# Tuning a nanobody against polynucleotide kinase

The target, polynucleotide kinase: MKNILVENLNLKLKEGHAVCFDFDGVIHKYSKGWQDGSIYDEYNKEIINLMCFLQKAGIPIFICSTREPMQIISWWNKQGFWCEAVSISNDKTFWNDLNCIGVTNRKLPAQLYIDDRAYNYSEQTMKEIILDLSVKE

The starting nanobody: EVQLQESGGGLVQAGGSLRLSCAASGRTSDVNFIGWFRQAPGKEREFVAEIMLYLGFSYYADSVKGRFTISRDNAKNTVYLQMNSLKPEDTAVYYCAALTFKTKGYDYWGQGTQVTVSS

Here is the predicted structure of the unmutated complex.
Amino acid sequence: MKNILVENLNLKLKEGHAVCFDFDGVIHKYSKGWQDGSIYDEYNKEIINLMCFLQKAGIPIFICSTREPMQIISWWNKQGFWCEAVSISNDKTFWNDLNCIGVTNRKLPAQLYIDDRAYNYSEQTMKEIILDLSVKE
Amino acid sequence: EVQLQESGGGLVQAGGSLRLSCAASGRTSDVNFIGWFRQAPGKEREFVAEIMLYLGFSYYADSVKGRFTISRDNAKNTVYLQMNSLKPEDTAVYYCAALTFKTKGYDYWGQGTQVTVSS
């Protein structure tokens, strides 16, 4: 099933292992930051494209956010996307459903976390991390 | 409410090339993937290639890898299928189809264009 993308991307992802997406700044553009707690902005079509692709490829997808899960679920389902979003019950310690998008405010295991305010730490990336902590002129 | 129109089919000798076009209209901003499928007489429709319209990545059936290339021109709302090194077994009606952000599968289909590869 999983043919490697020939021209642009060779992903090392394991089927059945989840990928986690942050909401604000990733799925939700959040261009003005916090306002009144509402979901006020457009969604990022590139991110929705990726979420759909990964789920079609047998990779479970969930959203992890500090927002109340029901706010995101209501918003997602109103978009009429290809599948519904559901709350991940508190007794689940991982997400493996391929028929819906999970939503939680807990950091569950994932093979990759897609977040607009994160670093991929390694010894080779420490210099970049330090540079990004510097004050911009 | 996406409409798709294929063009570029025809008769070509084995080893030759053709380029198919899929022009999309209507609510094109909702389109997530464009795919090419084909159906030979007496056979089931089979997947050929697809492209992720926003990210630009593509996926191919094993039978066409290295010979076919799918590409996009988002400004023209058009997806292309470049078919090289054609073989008689590539003879089929080729359909483009769209999968939108709102559909679980390919729910919008063009009318098809005939590709005939002679030996």

The site is a mostly helical surface. The nanobody's CDR1 and CDR2 loops surround target Asn49 and Phe53, while CDR3 reaches a target loop carrying Phe81 and Trp82. Two target lysines, Lys45 and Lys56, add positive charge. Residues are numbered sequentially along each chain, not by an antibody scheme.

All structures and binding changes here are computational predictions, not observations. Each variant is compared with its parent, the best design so far.

## 1. What does lysine do at position 59?

Y59K leaves computed binding about the same, so the parent stays. Neither residue at this CDR2 position holds a steady target contact, and binder Phe33 loses its packing against target Cys52 at no evident cost.

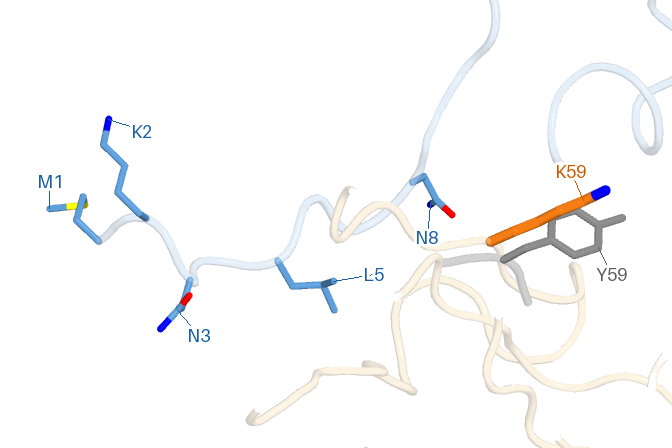
Y59K, with the old side chain gray, the new one orange, and target residues including Leu5 and Asn8 blue. Throughout, dashed lines are the polar contacts of just the one model drawn; the text goes by what most predictions agree on, which may be fewer bonds.

## 2. Can isoleucine replace Thr103?

T103I is predicted to impair binding and is dropped. Thr103 in CDR3 only grazes target Trp82, and the variant cannot be placed reliably, so contacts do not explain the loss.

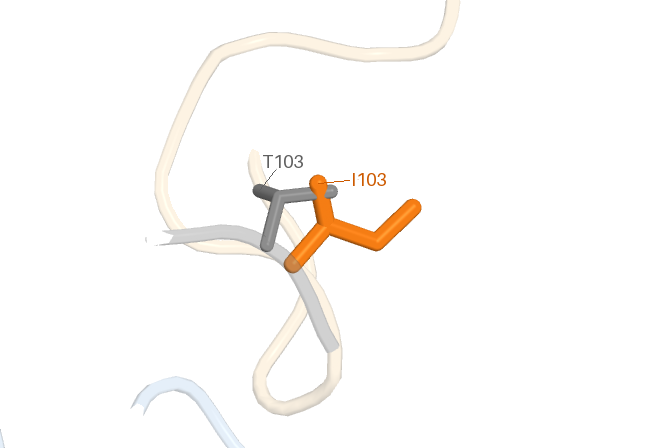
T103I, with no target residue near enough to draw.

## 3. What happens when Met52 and Phe101 change together?

With M52Y and F101I, computed binding goes up, making this the new parent. In CDR2, Tyr52 keeps methionine's packing against target Asn49 and Phe53 and adds a hydrogen bond to Asn49. In CDR3, Ile101 trades target Lys45 and Phe81 for Asn49, retaining Ile48 and a backbone-to-backbone hydrogen bond with Trp82.

The nanobody shifts, shedding some packing but gaining polar contacts, including a salt bridge from its Asp30 to target Lys45. Neither mutation can be credited alone.

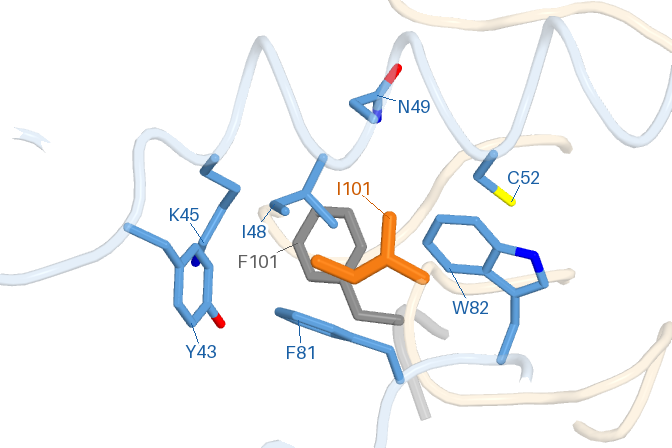
F101I among target Lys45, Ile48, Asn49, Phe81 and Trp82.

## 4. How do Ile31 and Pro57 fare?

V31I with F57P makes little predicted difference, and neither is kept. In CDR1, Ile31 turns valine's faint contact with target Asn49 into a backbone hydrogen bond. In CDR2, Phe57 lies against target Leu9 and Phe53, whereas proline reaches only Leu9. Gains and losses may cancel.

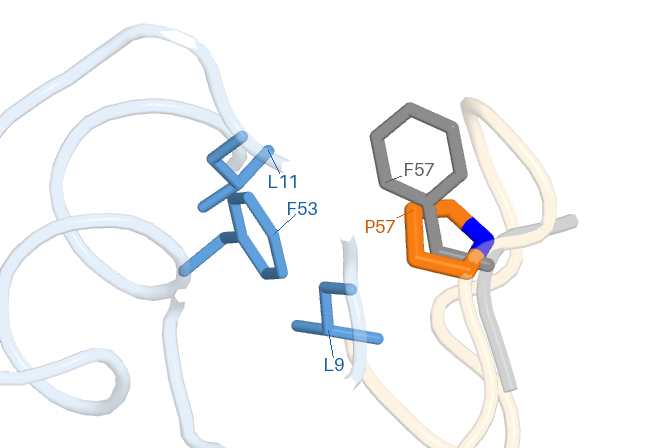
F57P beside target Leu9, Leu11 and Phe53.

## 5. Does the hydroxyl of Ser58 matter?

S58A is expected neither to help nor to hurt binding, so serine stays. This CDR2 residue merely brushes target Asn8 and Leu9, and alanine makes no lasting contact, suggesting there is little to lose.

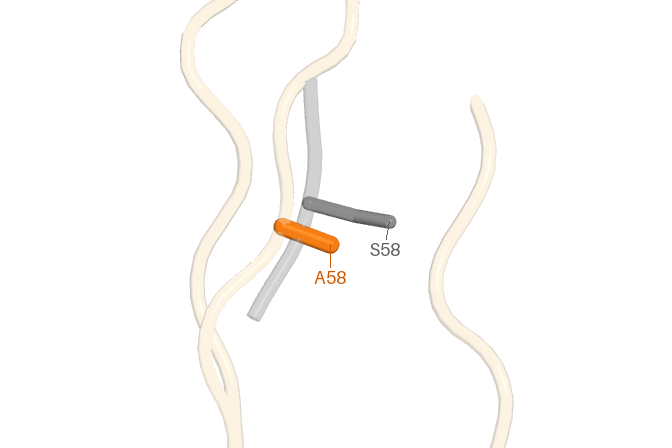
S58A, with no target residue within drawing range.

## 6. What do Glu99 and Phe102 bring to CDR3?

L99E and K102F leave computed binding level, and the parent stands. Glu99 replaces leucine's packing against target Lys56 with a salt bridge. Phe102 rests on target Gly80 and Phe81, as lysine does, but gives up a hydrogen bond to the Gln79 backbone. Pairing charges means shedding water, which may offset the bridge's benefit.

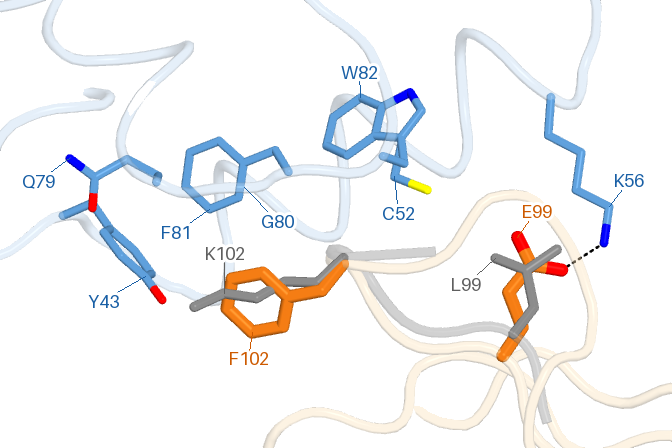
L99E and K102F with target Lys56, Gln79, Gly80 and Phe81.

## 7. How does proline compare with Phe33?

F33P sends computed binding sharply down and is rejected. Phe33 in CDR1 packs against target Leu5, Phe53 and Lys56, while the variant has no dependable placement. Proline removes the aromatic ring and restricts the backbone, and either could be responsible.

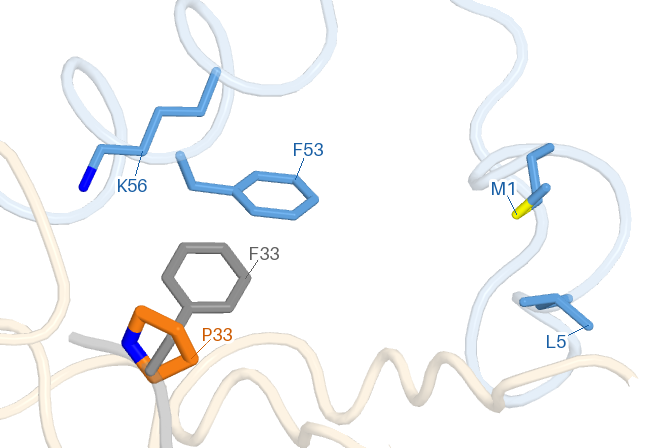
F33P near target Leu5, Phe53 and Lys56.

## 8. Can isoleucine stand in for Tyr54?

Predicted binding holds steady with Y54I, which is not adopted. Tyrosine at this CDR2 position leans on target Glu46 and isoleucine on Asn49, apparently an even exchange.

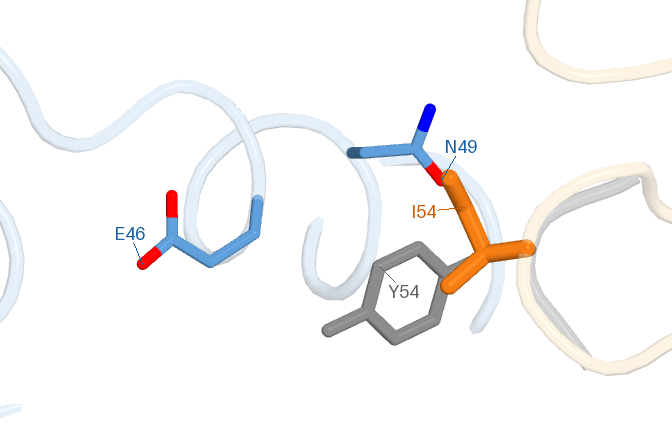
Y54I next to target Glu46 and Asn49.

## 9. What about Val58 with Asp102?

S58V with K102D is expected to hurt binding badly, and both are discarded. In the parent, Ser58 hardly meets the target, while Lys102 engages target Gln79, Gly80 and Phe81. A short, negative aspartate may suit that loop poorly, but with two mutations and no trustworthy structure, the cause is uncertain.

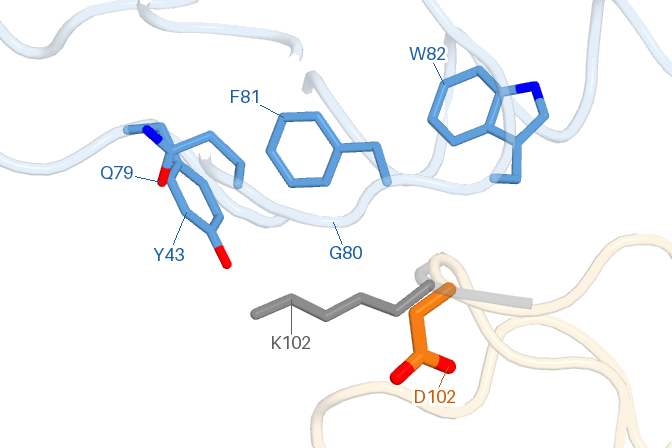
K102D by target Tyr43 and the loop from Gln79 to Trp82.

## 10. What if positions 32 and 54 swap residues?

Computed binding goes down with N32Y and Y54N, so the parent remains. In CDR1, Tyr32 still touches target Cys52 but lacks asparagine's hydrogen bonds to the side chain and backbone of target Asn49. Asn54 gives up tyrosine's packing against target Glu46 and only skims Asn49. Either loss could matter.

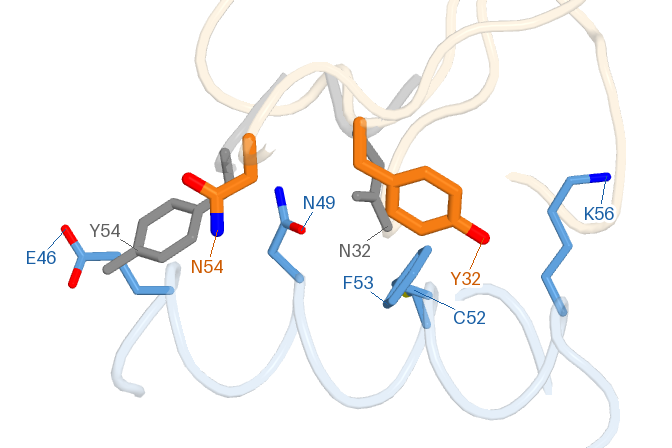
N32Y and Y54N with target Glu46, Asn49 and Cys52.

## 11. How does Gln99 pair with Phe102?

L99Q with K102F is predicted to improve binding, and both carry forward. Gln99 only brushes target Lys56, where leucine packs. Phe102 again covers target Gly80 and Phe81 without lysine's bond to Gln79.

Variant 6 differs only at position 99, so alongside Phe102 the predictions prefer neutral glutamine to glutamate, despite the latter's salt bridge. The contacts do not explain the gain over the parent.

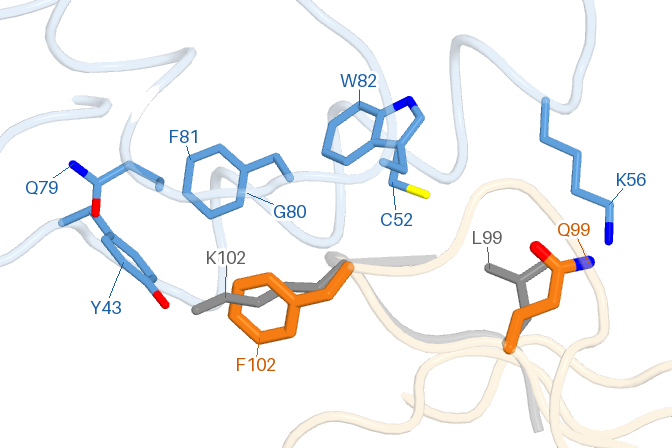
L99Q and K102F with target Lys56, Gln79, Gly80 and Phe81.

## 12. What follows from replacing two phenylalanines?

F33Q and F57I leave computed binding roughly unchanged and are set aside. Gln33 loses the ring's packing against target Phe53 and scarcely reaches Lys56, while Ile57 keeps target Leu9 and Phe53. The nanobody shifts, and its Gln99 and Lys104 engage target Lys56, perhaps compensating. The ring at 33 is dispensable here, hinting that proline itself is the trouble in variant 7.

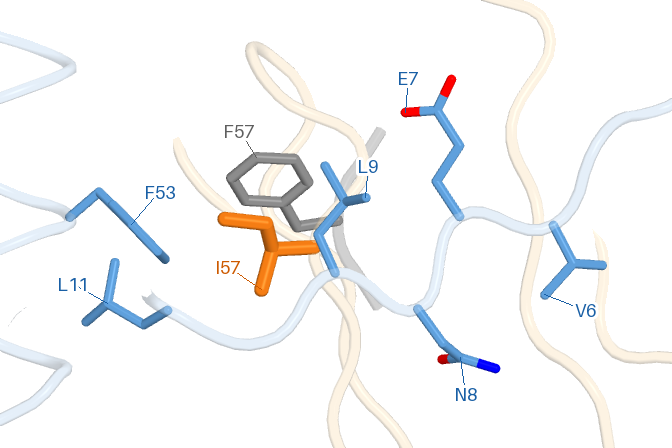
F57I near target Asn8, Leu9 and Phe53.

## 13. How do Leu57 and Trp99 fit?

F57L with Q99W is expected to hurt binding, so neither stays. Leu57 retains target Leu9 but loses Phe53, while Trp99 packs against target Lys56 more fully than glutamine. Variant 4 loses the same Phe53 contact without a net penalty, so tryptophan's bulk may contribute, though it is never tested alone.

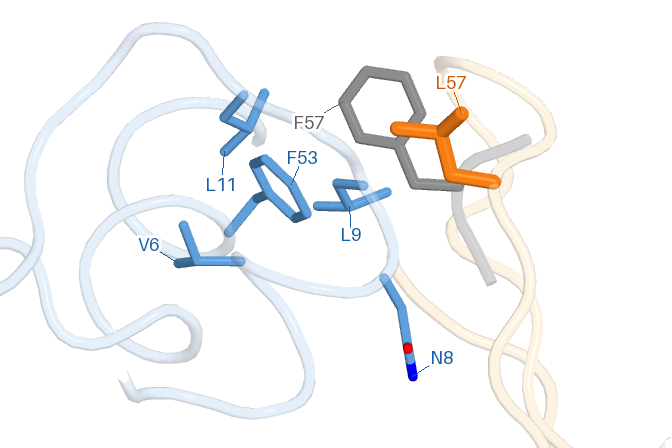
F57L alongside target Leu9, Leu11 and Phe53.

## 14. Does Tyr59 need its hydroxyl?

Y59F has no clear effect on computed binding, and tyrosine remains. In this parent, Tyr59 sits against target Ile4 and Leu5. Phenylalanine keeps both and adds Phe53, so neither the hydroxyl nor the extra contact appears decisive.

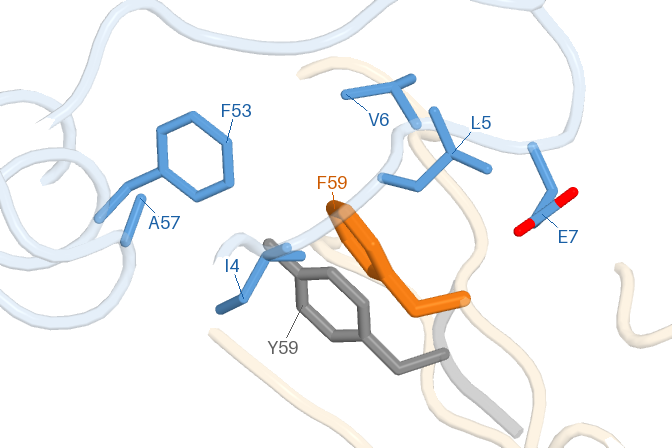
Y59F with target Ile4, Leu5 and Phe53.

## 15. What do rings at 58 and 104 do?

S58F and K104Y together lower computed binding and are dropped. Both positions go from glancing to firmer contact: Phe58 makes a backbone hydrogen bond to target Asn8, and Tyr104 in CDR3 packs against target Trp82. Meanwhile, target Asn49 loses its hydrogen bond with binder Tyr52 and gains one with binder Asn32. These contacts offer no clear explanation.

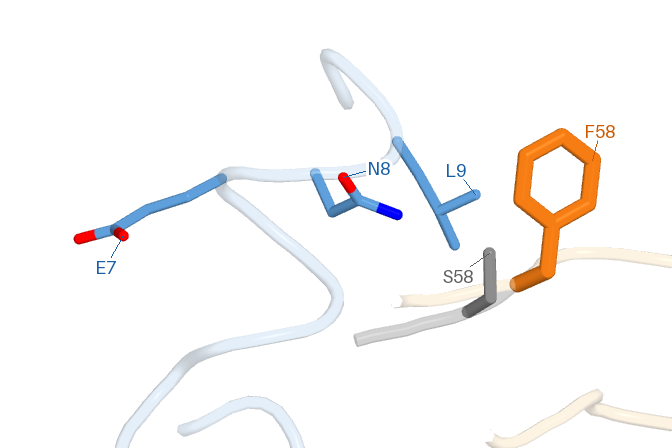
S58F beside target Glu7, Asn8 and Leu9.

## 16. How does methionine compare with Tyr54?

Computed binding goes up with Y54M, which joins the parent. Met54 keeps tyrosine's contacts with target Glu46 and Asn49 and also reaches Leu50. Its flexible, unbranched side chain probably follows the helix surface better than a rigid ring or the shorter isoleucine, tried in an earlier parent.

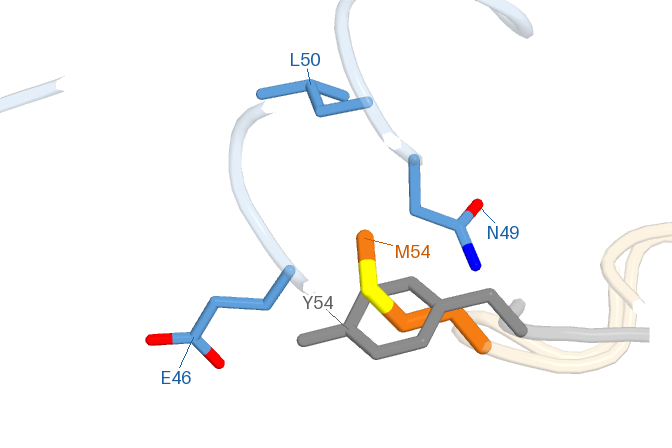
Y54M against target Glu46, Asn49 and Leu50.

## 17. What about Tyr50 with Val103?

E50Y with T103V is predicted to impair binding severely, and the parent stays. No reliable complex emerges. Tyrosine cannot form the salt bridge that Glu50 in CDR2 makes with target Lys56. However, Thr103, though barely in reach of target Trp82, also resists a similar replacement in variant 2, so both mutations are suspects.

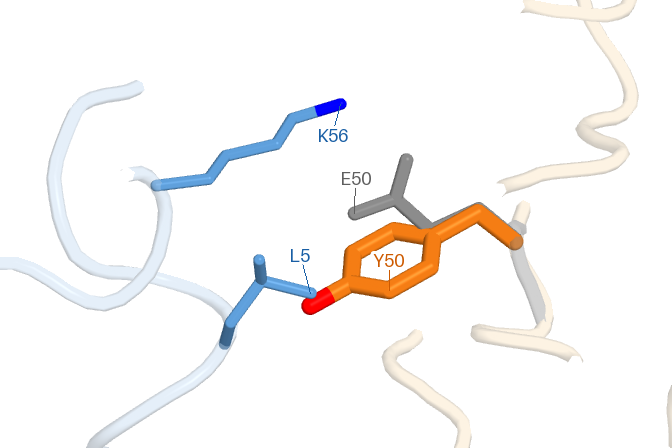
E50Y laid onto the parent's pose, with target Leu5 and Lys56.

## 18. How do Pro52 and Thr101 fare?

Computed binding goes far down with Y52P and I101T, and neither is kept. Pro52 still meets target Phe53 but loses tyrosine's packing and hydrogen bond with Asn49. Thr101 preserves isoleucine's contacts with target Ile48, Asn49 and Trp82. The nanobody shifts, and its Leu55 replaces Phe57 against target Phe53. Proline seems the likelier cause, though the pair is never separated.

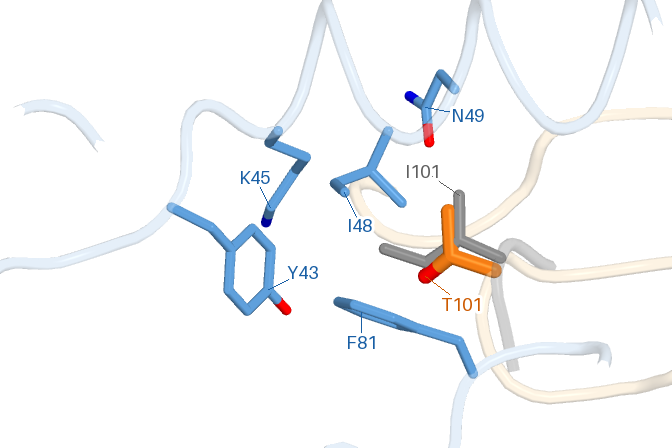
I101T among target Lys45, Ile48, Asn49 and Phe81.

## What does this target want from a binder?

The best design is variant 16, carrying M52Y, Y54M, L99Q, F101I and K102F. Its predicted binding is far better than the starting nanobody's, and its interface is modelled with confidence.

The final sequence: EVQLQESGGGLVQAGGSLRLSCAASGRTSDVNFIGWFRQAPGKEREFVAEIYLMLGFSYYADSVKGRFTISRDNAKNTVYLQMNSLKPEDTAVYYCAAQTIFTKGYDYWGQGTQVTVSS

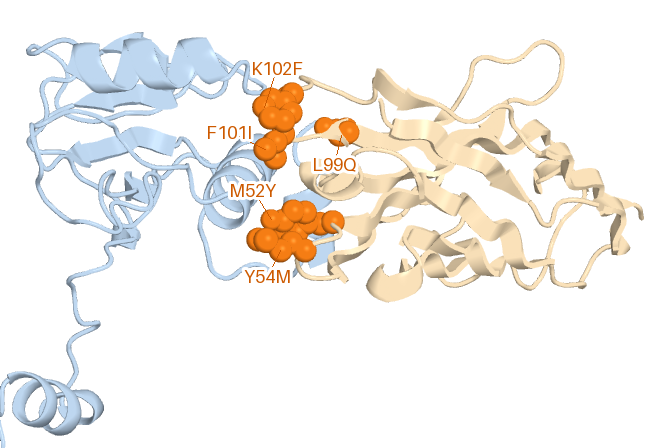
The final complex, with the target pale blue, the binder pale orange and the mutated side chains as orange spheres.

The predictions favor a close fit around target Asn49: a ring that can also hydrogen bond at binder position 52, a flexible hydrophobic chain at 54, and an aliphatic residue at 101, whose backbone pairs with target Trp82. Of the retained mutations, only Y54M is tested alone.

Around this center, binder Phe33 and Phe57 cover target Phe53, though both allow some substitution, and binder Phe102 lies on target Gly80 and Phe81. Polar and acidic partners meet the target's lysines: binder Ser29 and Asp30 at Lys45, and Glu50 and Gln99 at Lys56, where the glutamine forms a hydrogen bond in the final model.

The predictions disfavor proline at binder position 33 and isoleucine at 103. Paired mutations also cast doubt on Pro52, Asp102, replacing Glu50, swapping residues 32 and 54, and bulky rings at 58, 99 or 104. An added contact, even a salt bridge, does not by itself promise better computed binding.